The target is a DUF2314 domain-containing protein from Sphingomonadales.

Target sequence: MKRAHLALAFALALTALPLSAAPQDTRQRDDIAPLSIDKDDRAMNAARAEARRTLPAFLALLANPPEGTGGYAIKFPLEGWEHIWVNELEIDGKVIVGQLANYPEQDGYEIGQSVRVPISQITDWGYRSAKGVMQGHFTTRVLLTRIAPADAAQIRDDMGWSE

Starting nanobody sequence: EVQLVESGGGLVQTGDSLRLSCAASGSLFRLSTMAWFRQAPGKQRELVARVSSSGVTKYADFAKVRFTISRDTAKQTVYLQMSSLRPEDTAVYYCAVEFDPLEYWGQGTQVTVSS

Folding the sequences together gives this model.
């Protein structure tokens, strides 16, 4: 069995591949246990709270990035429900301008599309330190507790979160 | 551990159909967008199709008529059904899984379409 190749988020793979008018396909179903839904998810709520508490420090770094850092990203609920990452960040007052960094599920949105995110809506953040260690990603850390330990261990190592 | 295993490539003739498979390890499958990319000799790697963790599909322009991406949740496998193959479809086809901000790639499977 072959090992997956890792591409780091430097992948300015902001290759804005245009999404074409593709055939609609609908939901997957039920034979995979669903992940927890947000309202009653205490661990995710705690992670979002920690991200919000620490957000001013992140924004200060974003405004004056230390040498060797990169991969600055934020997460917010697109249209109030789809929690999605945004990169290529620029601060514009109380709004962050950036590009969708995930493939959106919602119609009318595309990866690489420019978005304006009110700072009050940010639910997570991340950046890579000069040593290559991913900082923040509080909700990602919670998600890693919900997958197979071997998968989680590999992802933690790739993030620089070795124990 | 995160592993991707592609299969189903080979040598076929113009007009044939071929189904590529990508088996993804474990629980990561249900959290992740799965994609197929291809790279022809001397060209840049390009997106073919993707399917989100909730089953939403999207296609590159060249693929939207002749190719279909699907996922089988029971087998944790993503397929690329390719129809009406042409010599210009000759490429190495790669499966990718995205667990933001990371991407994991398989080693690829060769598809060769002869005239």

Every structure and binding outcome described here is a computed prediction, not a laboratory measurement. Residues are numbered sequentially along each chain.

## S53T

S53T on the binder: predicted binding is flat vs. the current lead, which at this point is the starting nanobody. Position 53 sits in CDR2, one of the three loops that form most of a nanobody's binding surface. S53 makes no lasting contact with the target, and neither does T53. The mutation adds one methyl group to a small polar side chain, and the likely reason so little changes is that this side chain has no partner to gain or lose. The modelled pose shifts somewhat, but the starting design remains the lead.

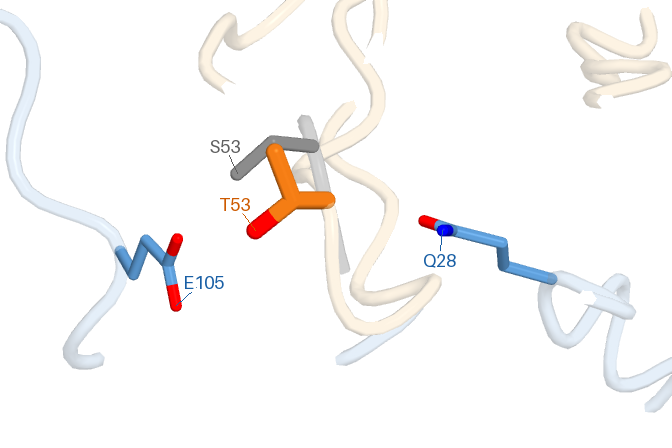
Close-up of S53T near the target's Q28 and E105, with the old side chain in gray, the new one in orange and the target's residues in blue. The close-ups each come from a single predicted structure, whose polar contacts are dashed; the text follows the consensus of the predictions, so the two can differ.

## T57A and E98Q

In the variant carrying T57A and E98Q, the interaction with the target is predicted to be preserved. T57, in CDR2, has no lasting contact, and A57 only grazes the target's R27. E98, in CDR3, rests against the target's Y103. Its replacement, Q98, keeps a similar size but loses the negative charge. It hydrogen-bonds to the backbone of the target's A101 and to N102, and lies against N102. Elsewhere, the binder's K58 gains a salt bridge with the target's D107. These look like gains, yet the predicted binding does not follow them, and the contacts don't say why. The lead is unchanged.

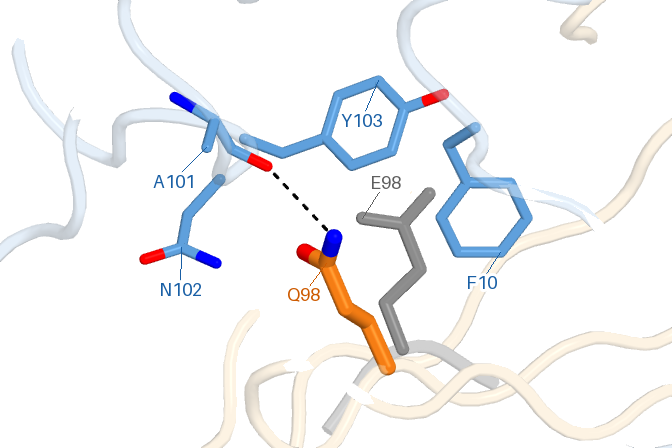
Close-up of E98Q with the target's F10, A101, N102 and Y103.

## R50M

In our computational screen, R50M is predicted to leave binding unchanged. R50 is a CDR2 residue whose long side chain lies along the target's Y103, in a loop. M50 is also long and flexible but has no charge, and it makes only slight contact with the same tyrosine. Since losing most of this contact costs nothing in the prediction, R50's touch on Y103 probably contributes little in this design. The starting nanobody stays the lead.

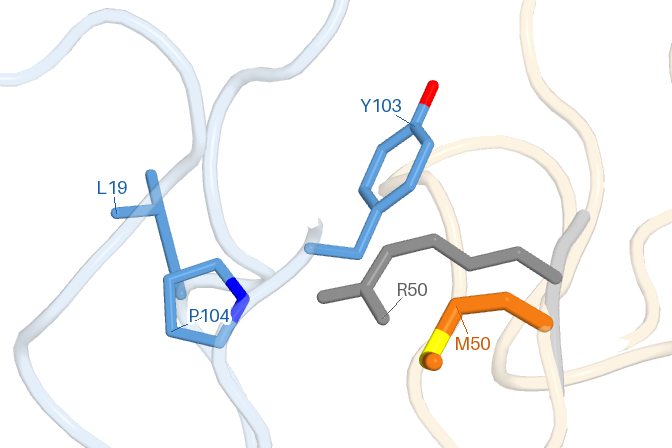
Close-up of R50M with the target's L19, Y103 and P104.

## L31F

L31F on the binder: predicted binding is flat vs. the current lead. L31, in CDR1, sits against the target's I147, a greasy loop residue. F31 is bulkier and aromatic, but it meets the same isoleucine. One hydrophobic side chain replaces another and the partner stays the same, which plausibly explains the small effect. The mutation is not carried forward.

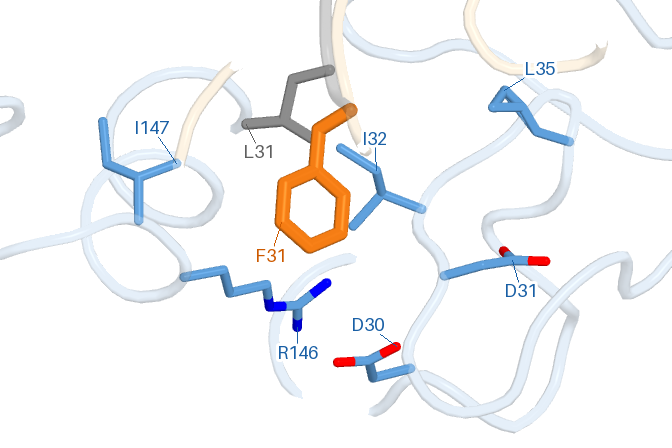
Close-up of L31F with the target's D30, D31, I32, L35, R146 and I147.

## L102F

In the L102F variant, the interaction with the target is predicted to be strengthened. L102 lies in CDR3 and touches the target's M159, on a helix. F102 keeps that contact and adds two more, with L6 on a strand and with D158. The larger aromatic side chain probably covers more of this mostly nonpolar patch. Other contacts move too: the binder's E98 now hydrogen-bonds with the target's N102 and rests against it, while E1 loses a backbone hydrogen bond to D151. The gain is a plain one, and L102F is carried forward in the new lead.

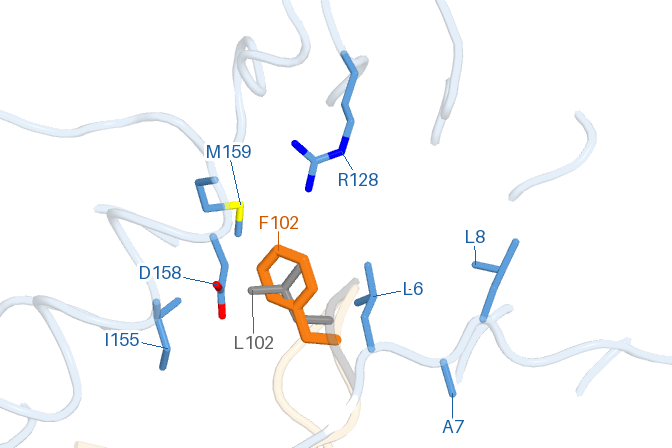
Close-up of L102F with the target's L6, A7, L8, R128, I155, D158 and M159.

## S54R

In our computational screen, S54R is predicted to leave binding unchanged. S54, in CDR2, hydrogen-bonds with the target's E105. R54 brings a positive charge to that negative residue, forming a salt bridge, and its longer side chain also reaches the target's W81. On paper this is a richer set of contacts, but the prediction shows no benefit, and nothing in the contacts explains the shortfall. The lead keeps its serine.

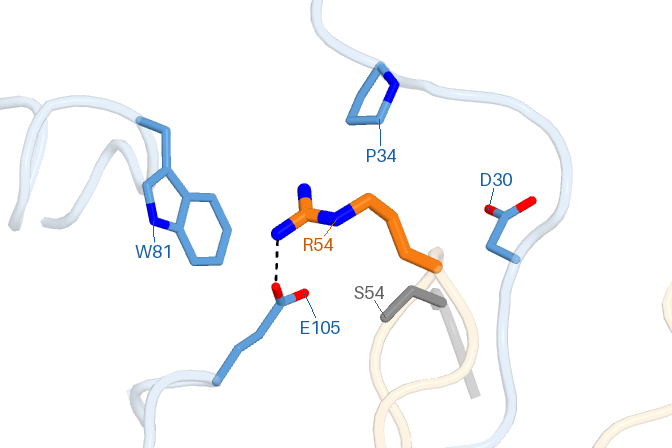
Close-up of S54R with the target's D30, P34, W81 and E105.

## L28M

L28M on the binder: predicted binding is sharply down vs. the current lead. L28, in CDR1, nestles against the target's I155, a helix residue. With M28, the modelling no longer settles on a trustworthy placement of the binder, so there are no new contacts to compare. Both side chains are hydrophobic and similar in size, so simple chemistry does not account for so large a drop. The lead keeps L28.

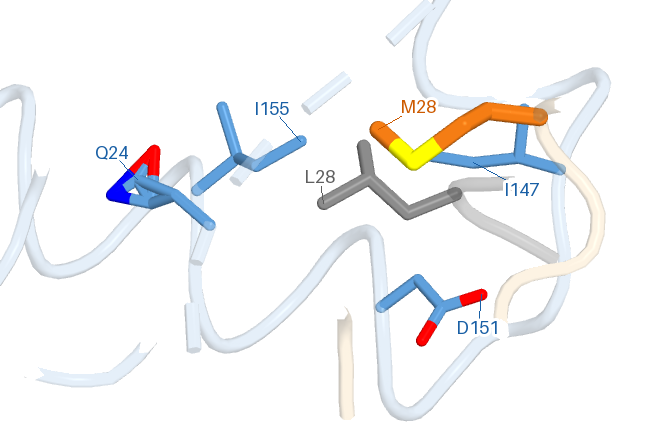
Close-up of L28M with the target's Q24, I147, D151 and I155.

## S27H and R50F

In the variant carrying S27H and R50F, the interaction with the target is predicted to be weakened. S27, in CDR1, uses its side chain to hydrogen-bond to the backbone of the target's A148. The bulkier H27 loses that bond and only brushes D151. In CDR2, R50 contacts Y103 and hydrogen-bonds to the backbone of P104, whereas F50 keeps only the Y103 contact. The binder's V2 also loses its contacts with Q154. The lost hydrogen bonds may explain the decline, but the pair cannot show which mutation matters more. Neither is carried forward.

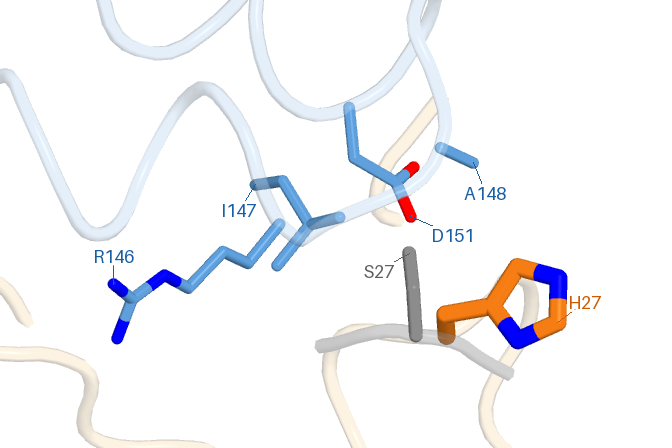
Close-up of S27H with the target's R146, I147, A148 and D151.

## V56I and F102L

In our computational screen, V56I together with F102L is predicted to weaken binding. V56, in CDR2, lies against the target's E105, and the slightly larger I56 does the same. F102L restores the starting residue in CDR3: L102 still meets L6 and M159, but it exchanges D158 for I155. The binder's E1 regains its backbone hydrogen bond to D151, while S54 loses its bond with E105. A smaller, non-aromatic side chain at 102 may fill the patch less well, though the two mutations are not separated here. The lead keeps V56 and F102.

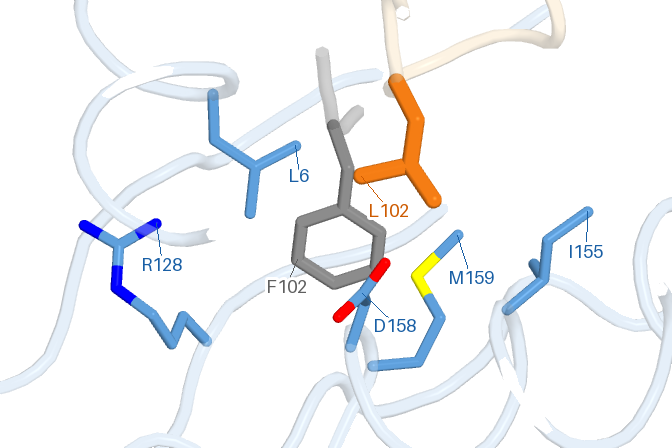
Close-up of F102L with the target's L6, R128, I155, D158 and M159.

## F102L and E103Q

F102L and E103Q on the binder: predicted binding is down vs. the current lead. In CDR3, L102 touches I155 and M159 but no longer reaches L6. Next to it, E103 makes light contact with the target's H5, A7 and Y103, and the uncharged Q103 keeps only a faint touch on Y103. The binder's D100 gains a salt bridge with K75, and R50 now meets E105. Against that, V2 loses its contacts with D151, and S54 loses its bond with E105. The smaller residue at 102 may again contribute, but the pairing leaves each mutation's share unknown. The lead stands.

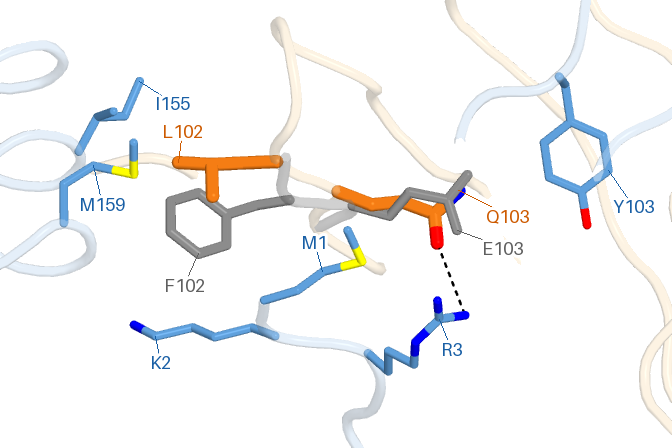
Close-up of F102L and E103Q, with the old binder laid onto the new pose, beside the target's M1, K2, R3, Y103, I155 and M159.

## K58Y

In the K58Y variant, the interaction with the target is predicted to be weakened. K58, in CDR2, hydrogen-bonds through its side chain to the backbone of three consecutive loop residues on the target: P104, E105 and Q106. Y58 makes no lasting contact at all, and the binder's E98 stops touching N102. Here a single mutation removes a whole cluster of polar contacts, which is the likely reason for the drop. The lead keeps K58.

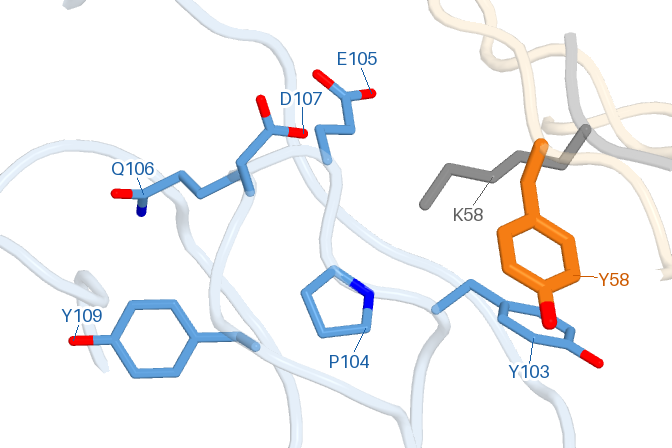
Close-up of K58Y with the target's Y103, P104, E105, Q106, D107 and Y109.

## Y104Q

In our computational screen, Y104Q is predicted to weaken binding strongly. Y104, in CDR3, does two jobs: it rests against the target's I155 and hydrogen-bonds with D158. Q104 is polar but has no aromatic ring, and the model finds no reliable placement for the variant. Losing the ring's nonpolar surface beside I155 is a plausible cause, though without a dependable pose the new contacts cannot be checked. The lead keeps Y104.

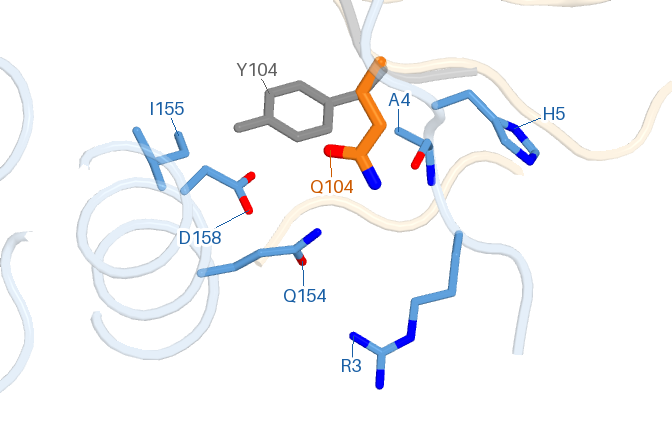
Close-up of Y104Q, with the variant laid onto the earlier design's pose, beside the target's R3, A4, H5, Q154, I155 and D158.

## P101V

P101V on the binder: predicted binding is up vs. the current lead. P101, in CDR3, touches the target's M159. V101 turns instead to W85 and H137. Around it, E1 and S27 each gain a backbone hydrogen bond to D151, and F99 reaches I147, while V2 loses its contacts with Q154 and its backbone bond to D151. Both proline and valine are nonpolar, so the benefit may come from the rearranged interface as much as from the new side chain itself. P101V joins L102F in the new lead.

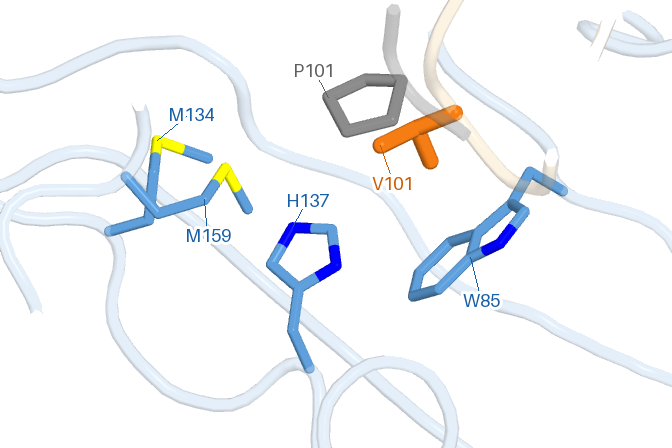
Close-up of P101V with the target's W85, M134, H137 and M159.

## R50F and E98Q

In the variant carrying R50F and E98Q, the interaction with the target is predicted to be strengthened. In CDR2, F50 keeps the contact with Y103 but gives up R50's hydrogen bond to the backbone of P104. In CDR3, E98 touches N102 and Y103 and hydrogen-bonds to the backbone of Y103. Q98 keeps both neighbors but bonds instead to the backbone of A101 and to N102. The binder's A35 now meets Y103, V2 meets A4, and E1 forms a salt bridge with R3. An aromatic ring beside Y103 and an uncharged amide near N102 both seem to suit the site, but the gain belongs to the pair. Both mutations enter the new lead.

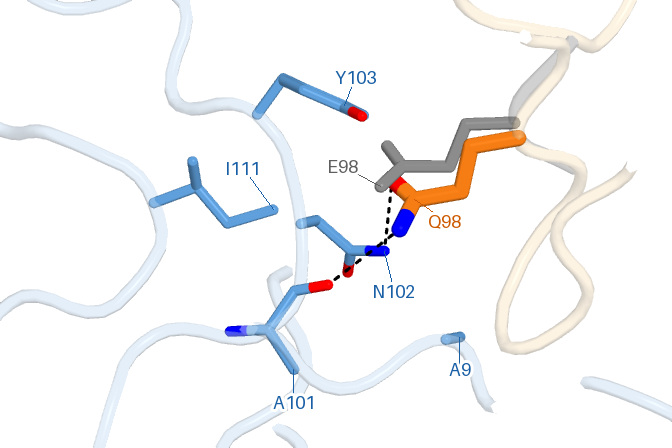
Close-up of E98Q with the target's A9, A101, N102, Y103 and I111.

## R30L and V101P

In our computational screen, R30L together with V101P is predicted to weaken binding strongly. R30, in CDR1, hydrogen-bonds through its side chain to the backbone of the target's R146. L30 cannot make such a bond and has no lasting contact. P101 restores the starting residue in CDR3 and touches the same W85 and H137 as V101. E1 loses its salt bridge with R3, V2 its contact with A4, and L28 its contact with I147, while L31 gains I147. The missing arginine bond may contribute, but the pair does not isolate it. Neither mutation is kept.

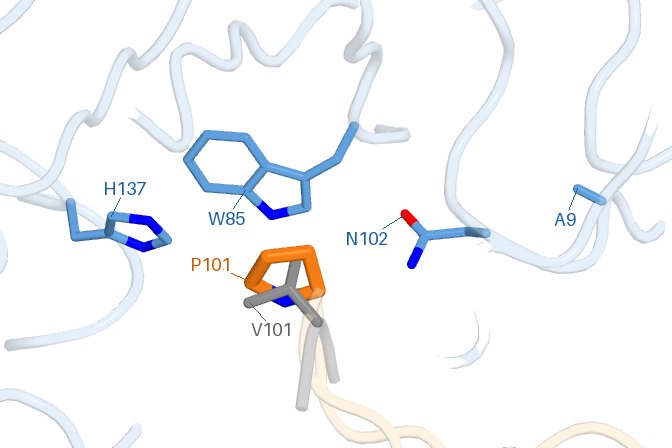
Close-up of V101P with the target's A9, W85, N102 and H137.

## The final design

The overall best is the lead that carries R50F, E98Q, P101V and L102F. It is predicted to bind far better than the starting nanobody.

Final nanobody sequence: EVQLVESGGGLVQTGDSLRLSCAASGSLFRLSTMAWFRQAPGKQRELVAFVSSSGVTKYADFAKVRFTISRDTAKQTVYLQMSSLRPEDTAVYYCAVQFDVFEYWGQGTQVTVSS

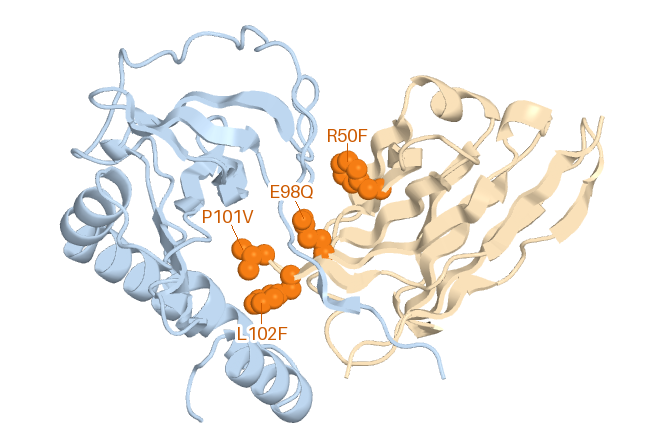
The whole final complex, with the target in pale blue, the binder in pale orange and the side chains that differ from the start as orange spheres.

## What this target wants from a binder

The predictions favor a CDR3 with nonpolar and aromatic side chains at its center. Position 102 favors phenylalanine, which meets L6, T140, I155 and M159 in the final model. Leucine there does worse in every comparison, though twice alongside another mutation. Position 101 favors valine over proline, for reasons the contacts leave open. Position 104 favors tyrosine, and glutamine is best avoided. Nearby, D100 forms a salt bridge with the target's K75 in the final model, so an acidic residue looks well placed there, although no variant tests it.

Around the target's 101–109 loop, the predictions favor side chains that can hydrogen-bond. K58 should stay, since tyrosine loses its bonds to the loop's backbone. Phenylalanine at 50 and glutamine at 98 do well together in the later lead. Neither is proven alone: R50F accompanies a decline when paired with S27H, and E98Q changes nothing when paired with T57A in the starting design.

In CDR1, L28 should not become methionine, even though the reason is unclear. A small polar residue at 27 and arginine at 30 are the safer choices, with some doubt because both were changed only in pairs. Positions 31, 53 and 54 tolerate the single mutations tried, so they offer little predicted gain. The broader lesson is that added contacts do not guarantee better predicted binding: S54R gains a salt bridge and no advantage.